The target is a DUF1064 domain-containing protein from Burkholderiaceae.

Target sequence: ERDRWIELSRQLAAGEISDLERQVVFVLAESVVIDGRKKPALRYIADFVYERDGNTVIEDVKGMVTREYRIKRHLMAVRGLQIVEIK

Starting nanobody, numbered sequentially along the chain: QVQLQESGGGLVQAGGSLRLSCAASGTIFRINIMGWYRQAPGKQREWVAGILKNGKASYADFVKGRFTISRDNAKNTVFLQMNSLKPEDTAVYYCNRLRIPSPDEELPWGKGTQVTVSS

Computed backbone of the complex, before any changes:
């Protein structure tokens, strides 16, 4: 993640991308009560989001693809949000 | 302070059309990803459509082909054109952004705009 941050920061400074943000939260499901207990909203946290050539890019820097991540990736895709995976 | 103001709802007969508007106040509308949601009585709020900063749109399967989301970044406004409305589209419609600022607290929802489709 740090190496990718450095590279994206260089691209931002060079004007190649814009609106660079990190640790960007997407809500995949609202909070809900289960067995009388409120469970928090289901969230996906992208490592980076930025604009390039008029397109929004959502990046995730992954060492391992977990089962949890695969579920969240699926839910993001349902909403038309494609994740660029950086290994 | 950011406020979201939904409008354009109403009562229509099945097959009719409505155009919803969402005005965002404050400085953060340049923020990138907006969405429409709906909540019918006794159901959880569900995502309906989303739109990126560049205008690329996505839709839930149950409304694809009938609804069109669009945005006017200069006016900080998002729209939902709703055609071929069905009674099952009856709900309160809300706009919000998909992104949550830190800390991880729920964002305030607007009051929404009621859409009622009679058969």

All structures and outcomes here are predicted rather than measured, and may not reflect real binding.

The first step combines p.Ile33Leu and p.Asp104Ser. Benchmarked against the starting design, our initial reference, the variant ranks lower for predicted binding. Binder Ile33 in CDR1 rests on target Phe26, while binder Asp104 in CDR3 has no steady partner. The variant cannot be placed reliably, so contacts do not reveal which mutation is responsible.

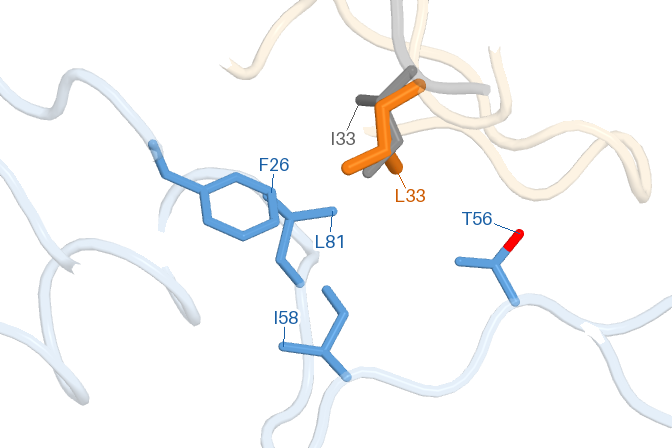
The p.Ile33Leu site, with the old side chain gray, the new one orange and target Phe26, Thr56, Ile58 and Leu81 blue. Only one of the repeated predictions is pictured each time, with dashes for its possible hydrogen bonds; the discussion ignores those that don't recur across predictions.

The next step pairs p.Leu98Val with p.Asp104Trp, and the prediction is a setback. Binder Leu98 in CDR3 grazes a hydrophobic patch of target Val25, Phe26, Val27 and Leu81. Valine may be too short to reach it, but with two mutations and no trustworthy pose, that remains a guess.

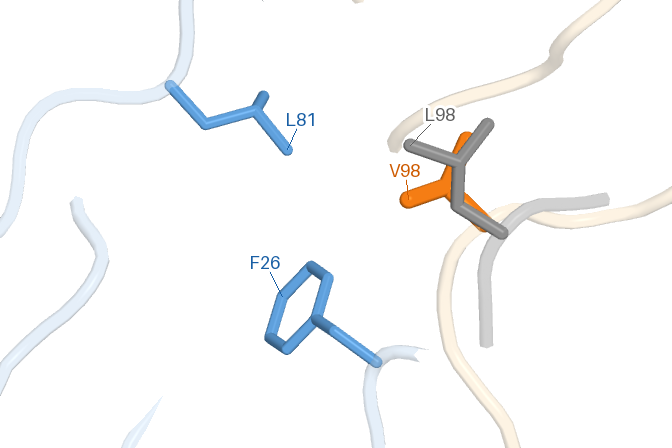
The p.Leu98Val site beside target Phe26 and Leu81.

Engineered into the reference, p.Arg99Ala greatly tightens predicted binding. Binder Arg99 forms a salt bridge with target Glu21 and leans on target Val24, whereas alanine sits against target Phe26. Binder Ile31 also gains contact with target Glu21 and Val49, and binder Arg45 with target Glu30. A small side chain probably lets the surfaces fit better, outweighing the lost salt bridge. This variant becomes the reference.

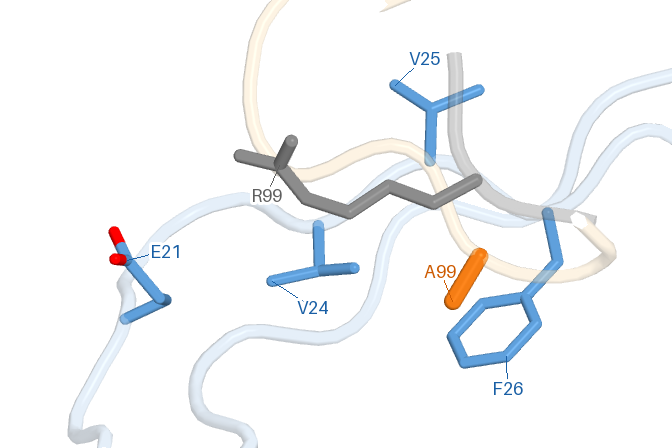
The p.Arg99Ala site with target Glu21, Val24, Val25 and Phe26.

Modeling suggests that, upon p.Ile33Asn, the binder loses much of its affinity. Isoleucine offers target Phe26 a nonpolar surface, and with asparagine no dependable complex emerges. A polar amide is probably a poor partner for that aromatic ring.

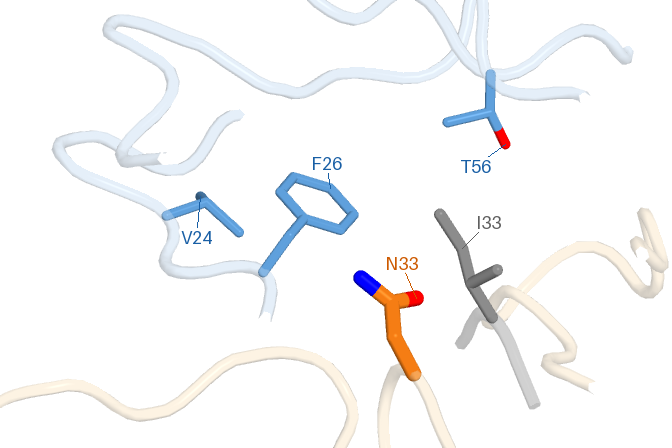
The p.Ile33Asn site near target Val24, Phe26 and Thr56.

Compared with the reference, the p.Leu98Lys variant ranks far lower for predicted binding. Where leucine skims the hydrophobic patch, lysine lies against target Leu81 and Arg79, bringing two positive charges together. Repulsion may shift the binder, whose Arg30 loses a salt bridge to target Glu21 and whose Ile31 leaves target Glu21 and Val49.

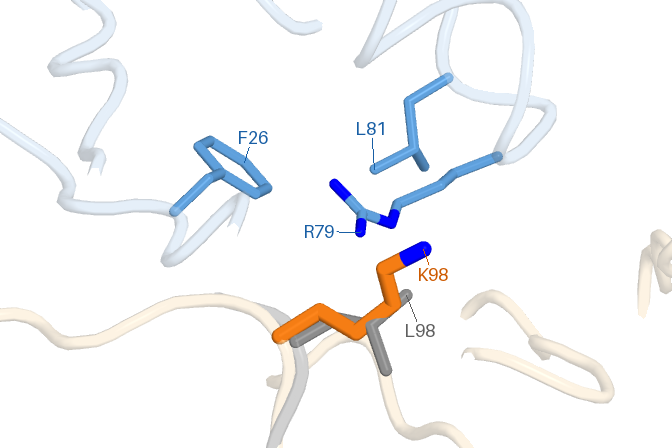
The p.Leu98Lys site with target Phe26, Arg79 and Leu81.

For p.Lys56Arg with p.Leu98Asp, the computed result is a large setback. Binder position 56 has no steady partner either way. The aspartate meets target Phe26, and binder Arg45 loses its salt bridge to target Glu30, although binder Asn32 gains a hydrogen bond to target Glu51. Placing a charge on a nonpolar surface is a plausible cost, but this step does not isolate it.

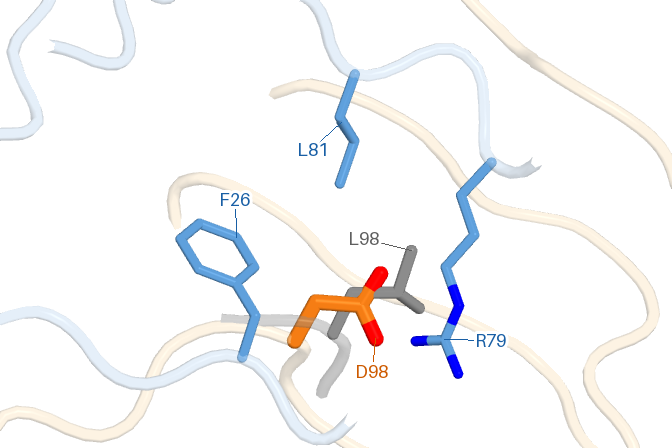
The p.Leu98Asp site with target Phe26, Arg79 and Leu81.

Introduced into the reference, p.Ile31Met loosens predicted binding. Binder Ile31 nestles against target Glu21 and Val49, whereas methionine finds no lasting contact, and binder Arg45 stops packing against target Glu30. The site seems to prefer a compact, branched side chain to a long, flexible one.

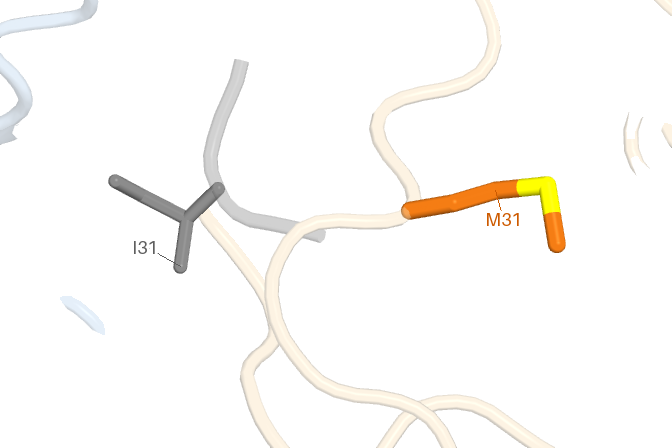
The p.Ile31Met site, with the old binder laid onto the new pose and no target residue close enough to draw.

With p.Leu98Met and p.Ile100Gly together, modeling suggests that the binder gains affinity. Methionine reaches target Arg79 without bringing a charge. Glycine gives up isoleucine's packing against target Val25 but keeps the backbone hydrogen bond to it. Elsewhere, contacts form with target Asp19, Ser31 and Thr56, while packing against target Glu30 is lost. Neither mutation can be credited alone, and both enter the reference.

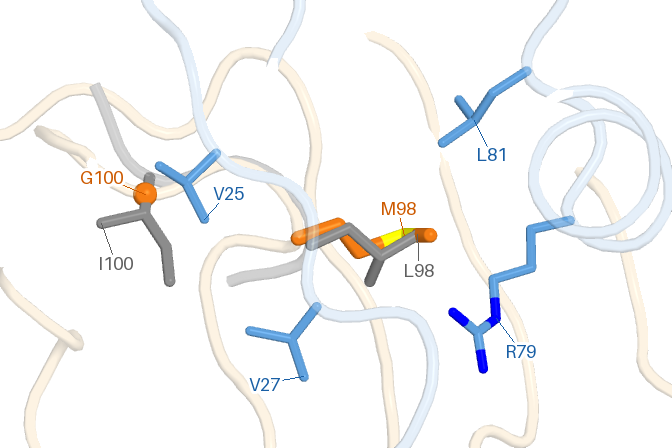
The p.Leu98Met and p.Ile100Gly sites with target Val25, Val27, Arg79 and Leu81.

Benchmarked against this new reference, the p.Ser58Gly variant ranks far lower for predicted binding. Binder Ser58 in CDR2 forms a hydrogen bond with the backbone of target Arg79. Glycine has no hydroxyl and only brushes that residue, which suggests that the bond is an important anchor.

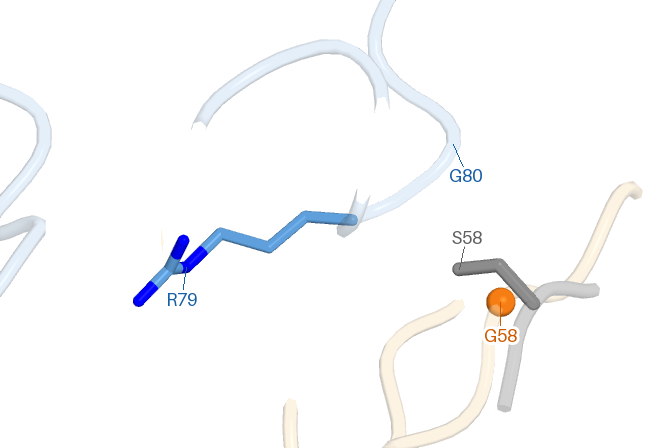
The p.Ser58Gly site beside target Arg79 and Gly80.

The step combining p.Ile33Leu and p.Asn54Ser amounts to a major predicted setback. Leucine keeps isoleucine's contacts with target Phe26 and Thr56, but serine loses asparagine's hydrogen bonds to target Asn55 and the backbone of target Gly54. Those bonds offer a likely explanation, though leucine, also present in the first step, may contribute.

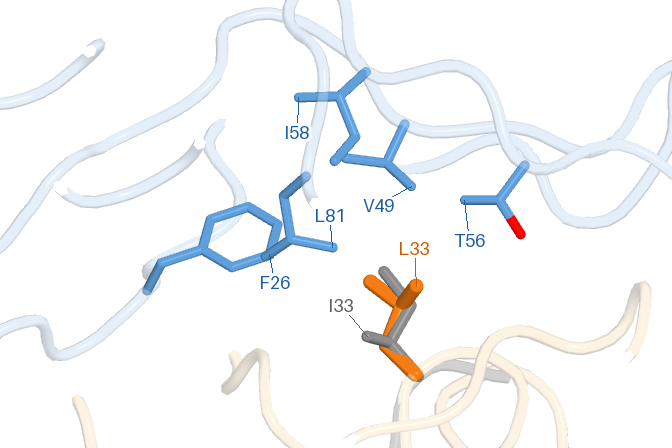
The p.Ile33Leu site among target Phe26, Val49, Thr56, Ile58 and Leu81.

Built into the reference, p.Ala99Glu is expected to loosen binding. Glutamate keeps alanine's contact with target Phe26 and adds target Val24, while binder Gln44 parts from target Val32. Arginine and glutamate both fare worse than alanine, so bulk or charge of either sign appears unwelcome here.

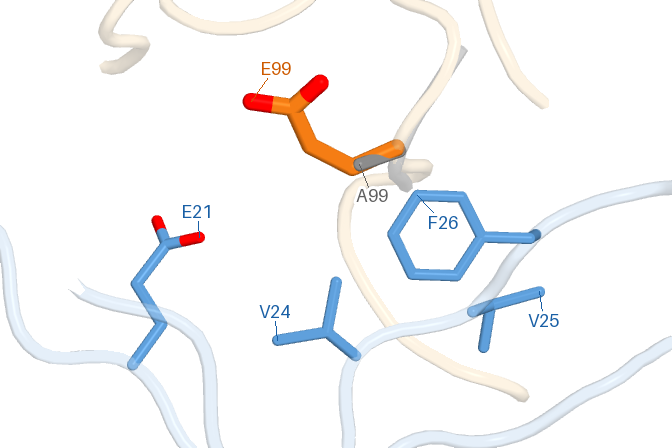
The p.Ala99Glu site with target Glu21, Val24, Val25 and Phe26.

Modeling indicates that, upon p.Ile31Val, the binder gains affinity. In the current reference, binder Ile31 no longer has a steady partner, whereas valine, one carbon smaller, fits against target Glu21, Val24 and Val49. The binder seems to settle differently: its Ser102 and Leu107 meet target Gln23 and Val27, while its Gln44 leaves target Ser31 and Val32. The mutation is carried forward.

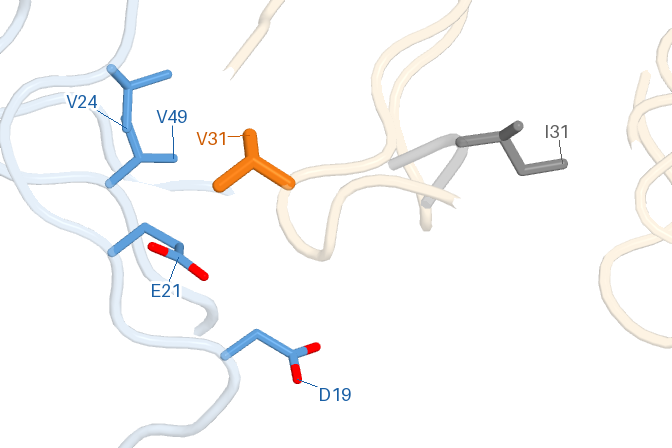
The p.Ile31Val site with target Asp19, Glu21, Val24 and Val49, the old binder laid onto the new pose.

Set against the reference, the variant carrying p.Arg30Lys and p.Gly100Pro ranks far lower for predicted binding. Binder Arg30 touches target Asp19, bonds to the backbone of target Leu20 and forms a salt bridge with target Glu21. Lysine may not reproduce that network, and proline lacks the amide hydrogen that binder Gly100 may donate to target Val25. Without a reliable pose, both explanations are tentative.

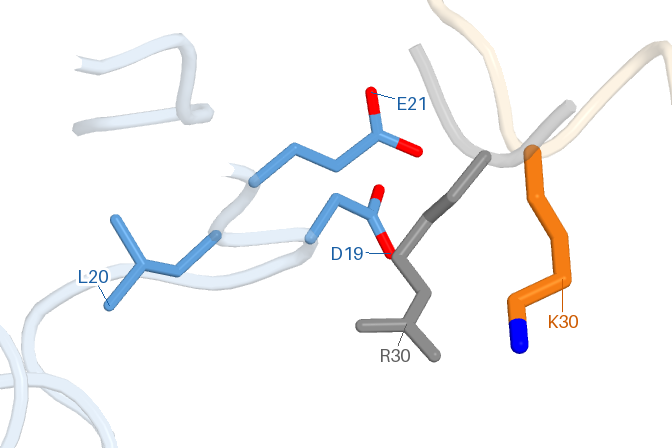
The p.Arg30Lys site beside target Asp19, Leu20 and Glu21.

The prediction for p.Phe29Lys is a large setback. Binder Phe29 covers target Glu21 and Val24, while lysine merely grazes target Asp19. The CDR3 contacts with target Gln23 and Val27 also disappear. Despite the acidic neighbors, a broad ring apparently serves better than a positive charge.

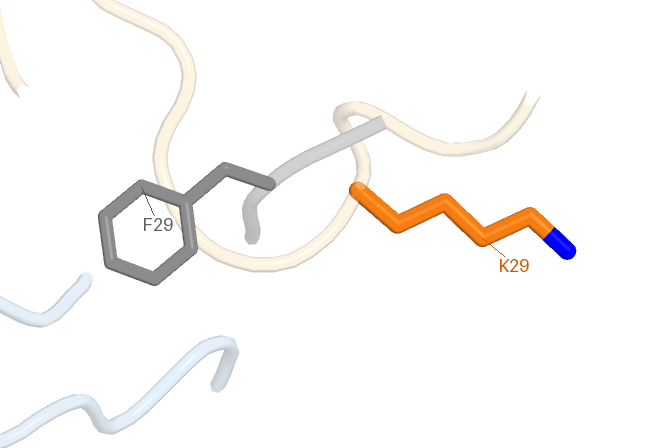
The p.Phe29Lys site, with the old binder laid onto the new pose and no target residue near enough to show.

Engineered into the reference, p.Met98Arg greatly loosens modeled binding. Both side chains lie against target Arg79, but the variant loses the salt bridge from binder Arg45 to target Glu30 and the contact of binder Leu107 with target Val27. As with lysine, positive charge beside target Arg79 is the likely problem.

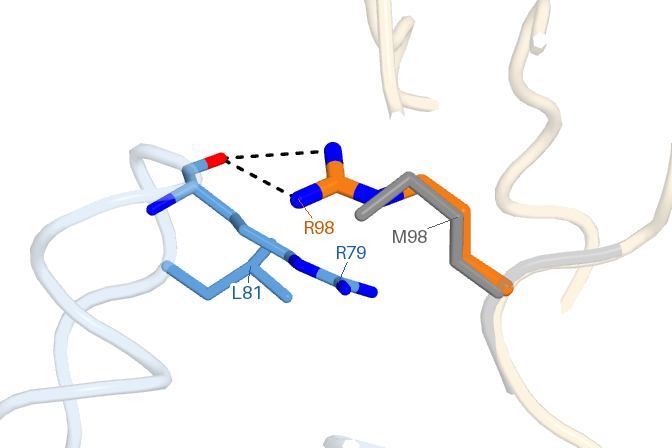
The p.Met98Arg site beside target Arg79 and Leu81.

Upon p.Leu52Val and p.Ala99Met, modeling suggests a steep loss of affinity. Binder position 52 only skims target Thr56 and Leu81 either way. Methionine extends beyond target Phe26 to Val24 and Val49, while binder Phe29 loses target Val24 and binder Val31 loses target Glu21. It may crowd out CDR1, though its effect is not isolated.

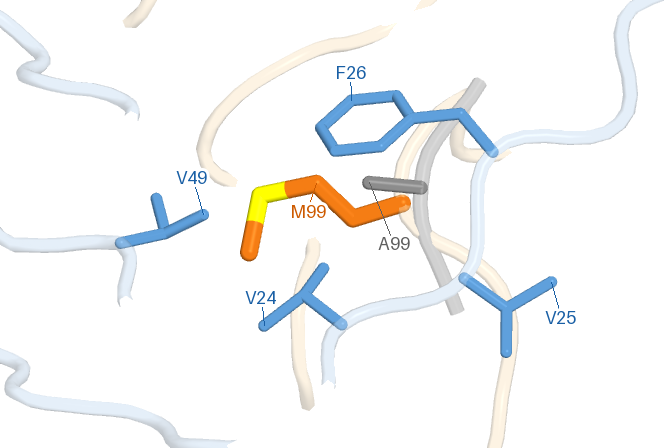
The p.Ala99Met site with target Val24, Val25, Phe26 and Val49.

Benchmarked against the reference, the p.Lys53Ala variant ranks lower for predicted binding. Binder Lys53 forms a salt bridge with target Asp19 and rests on target Glu51. Alanine loses the bridge, and neighboring binder Asn54 loses its hydrogen bond to target Asn55. A long, positive side chain seems to suit this acidic spot.

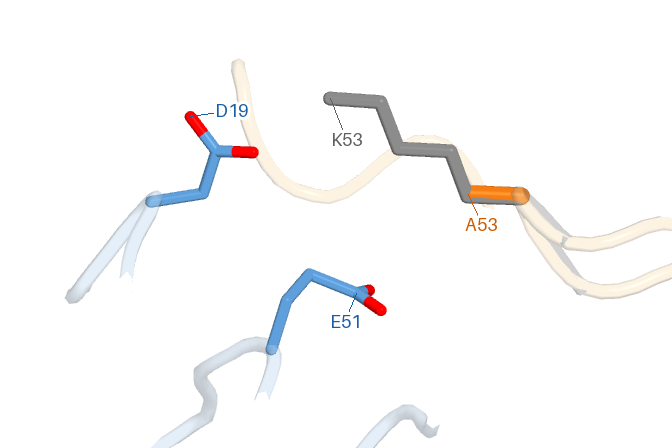
The p.Lys53Ala site with target Asp19 and Glu51.

The best design carries p.Ile31Val, p.Leu98Met, p.Arg99Ala and p.Ile100Gly. It ranks far above the start for predicted binding, and its interface is modeled with confidence.

Final sequence: QVQLQESGGGLVQAGGSLRLSCAASGTIFRVNIMGWYRQAPGKQREWVAGILKNGKASYADFVKGRFTISRDNAKNTVFLQMNSLKPEDTAVYYCNRMAGPSPDEELPWGKGTQVTVSS

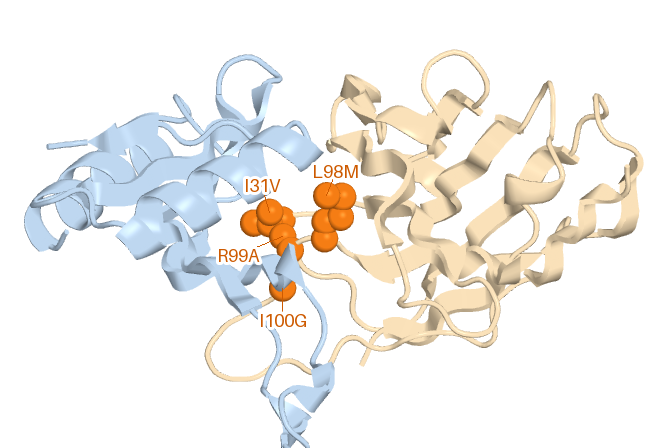
The final complex, with the target pale blue, the binder pale orange and the mutated side chains as orange spheres.

The predictions favor a binder that covers the nonpolar strand surface of target Val24, Phe26 and Val49 with well-fitted side chains: aromatic Phe29, compact Val31, hydrophobic Ile33 and tiny Ala99. They also favor uncharged binder Met98 against target Arg79, in combination with binder Gly100, whose backbone bonds to target Val25.

Around this core, they favor keeping the polar anchors. Binder Arg30, Lys53 and Arg45 pair with target Glu21, Asp19 and Glu30, respectively, while binder Asn54 and Ser58 form hydrogen bonds with the target backbone at Gly54 and Arg79. On the binder, the changes to avoid are charge at position 98, bulk or charge at 99, polar replacements at 29 or 33, a long side chain at 31, and trimming away the CDR2 anchors.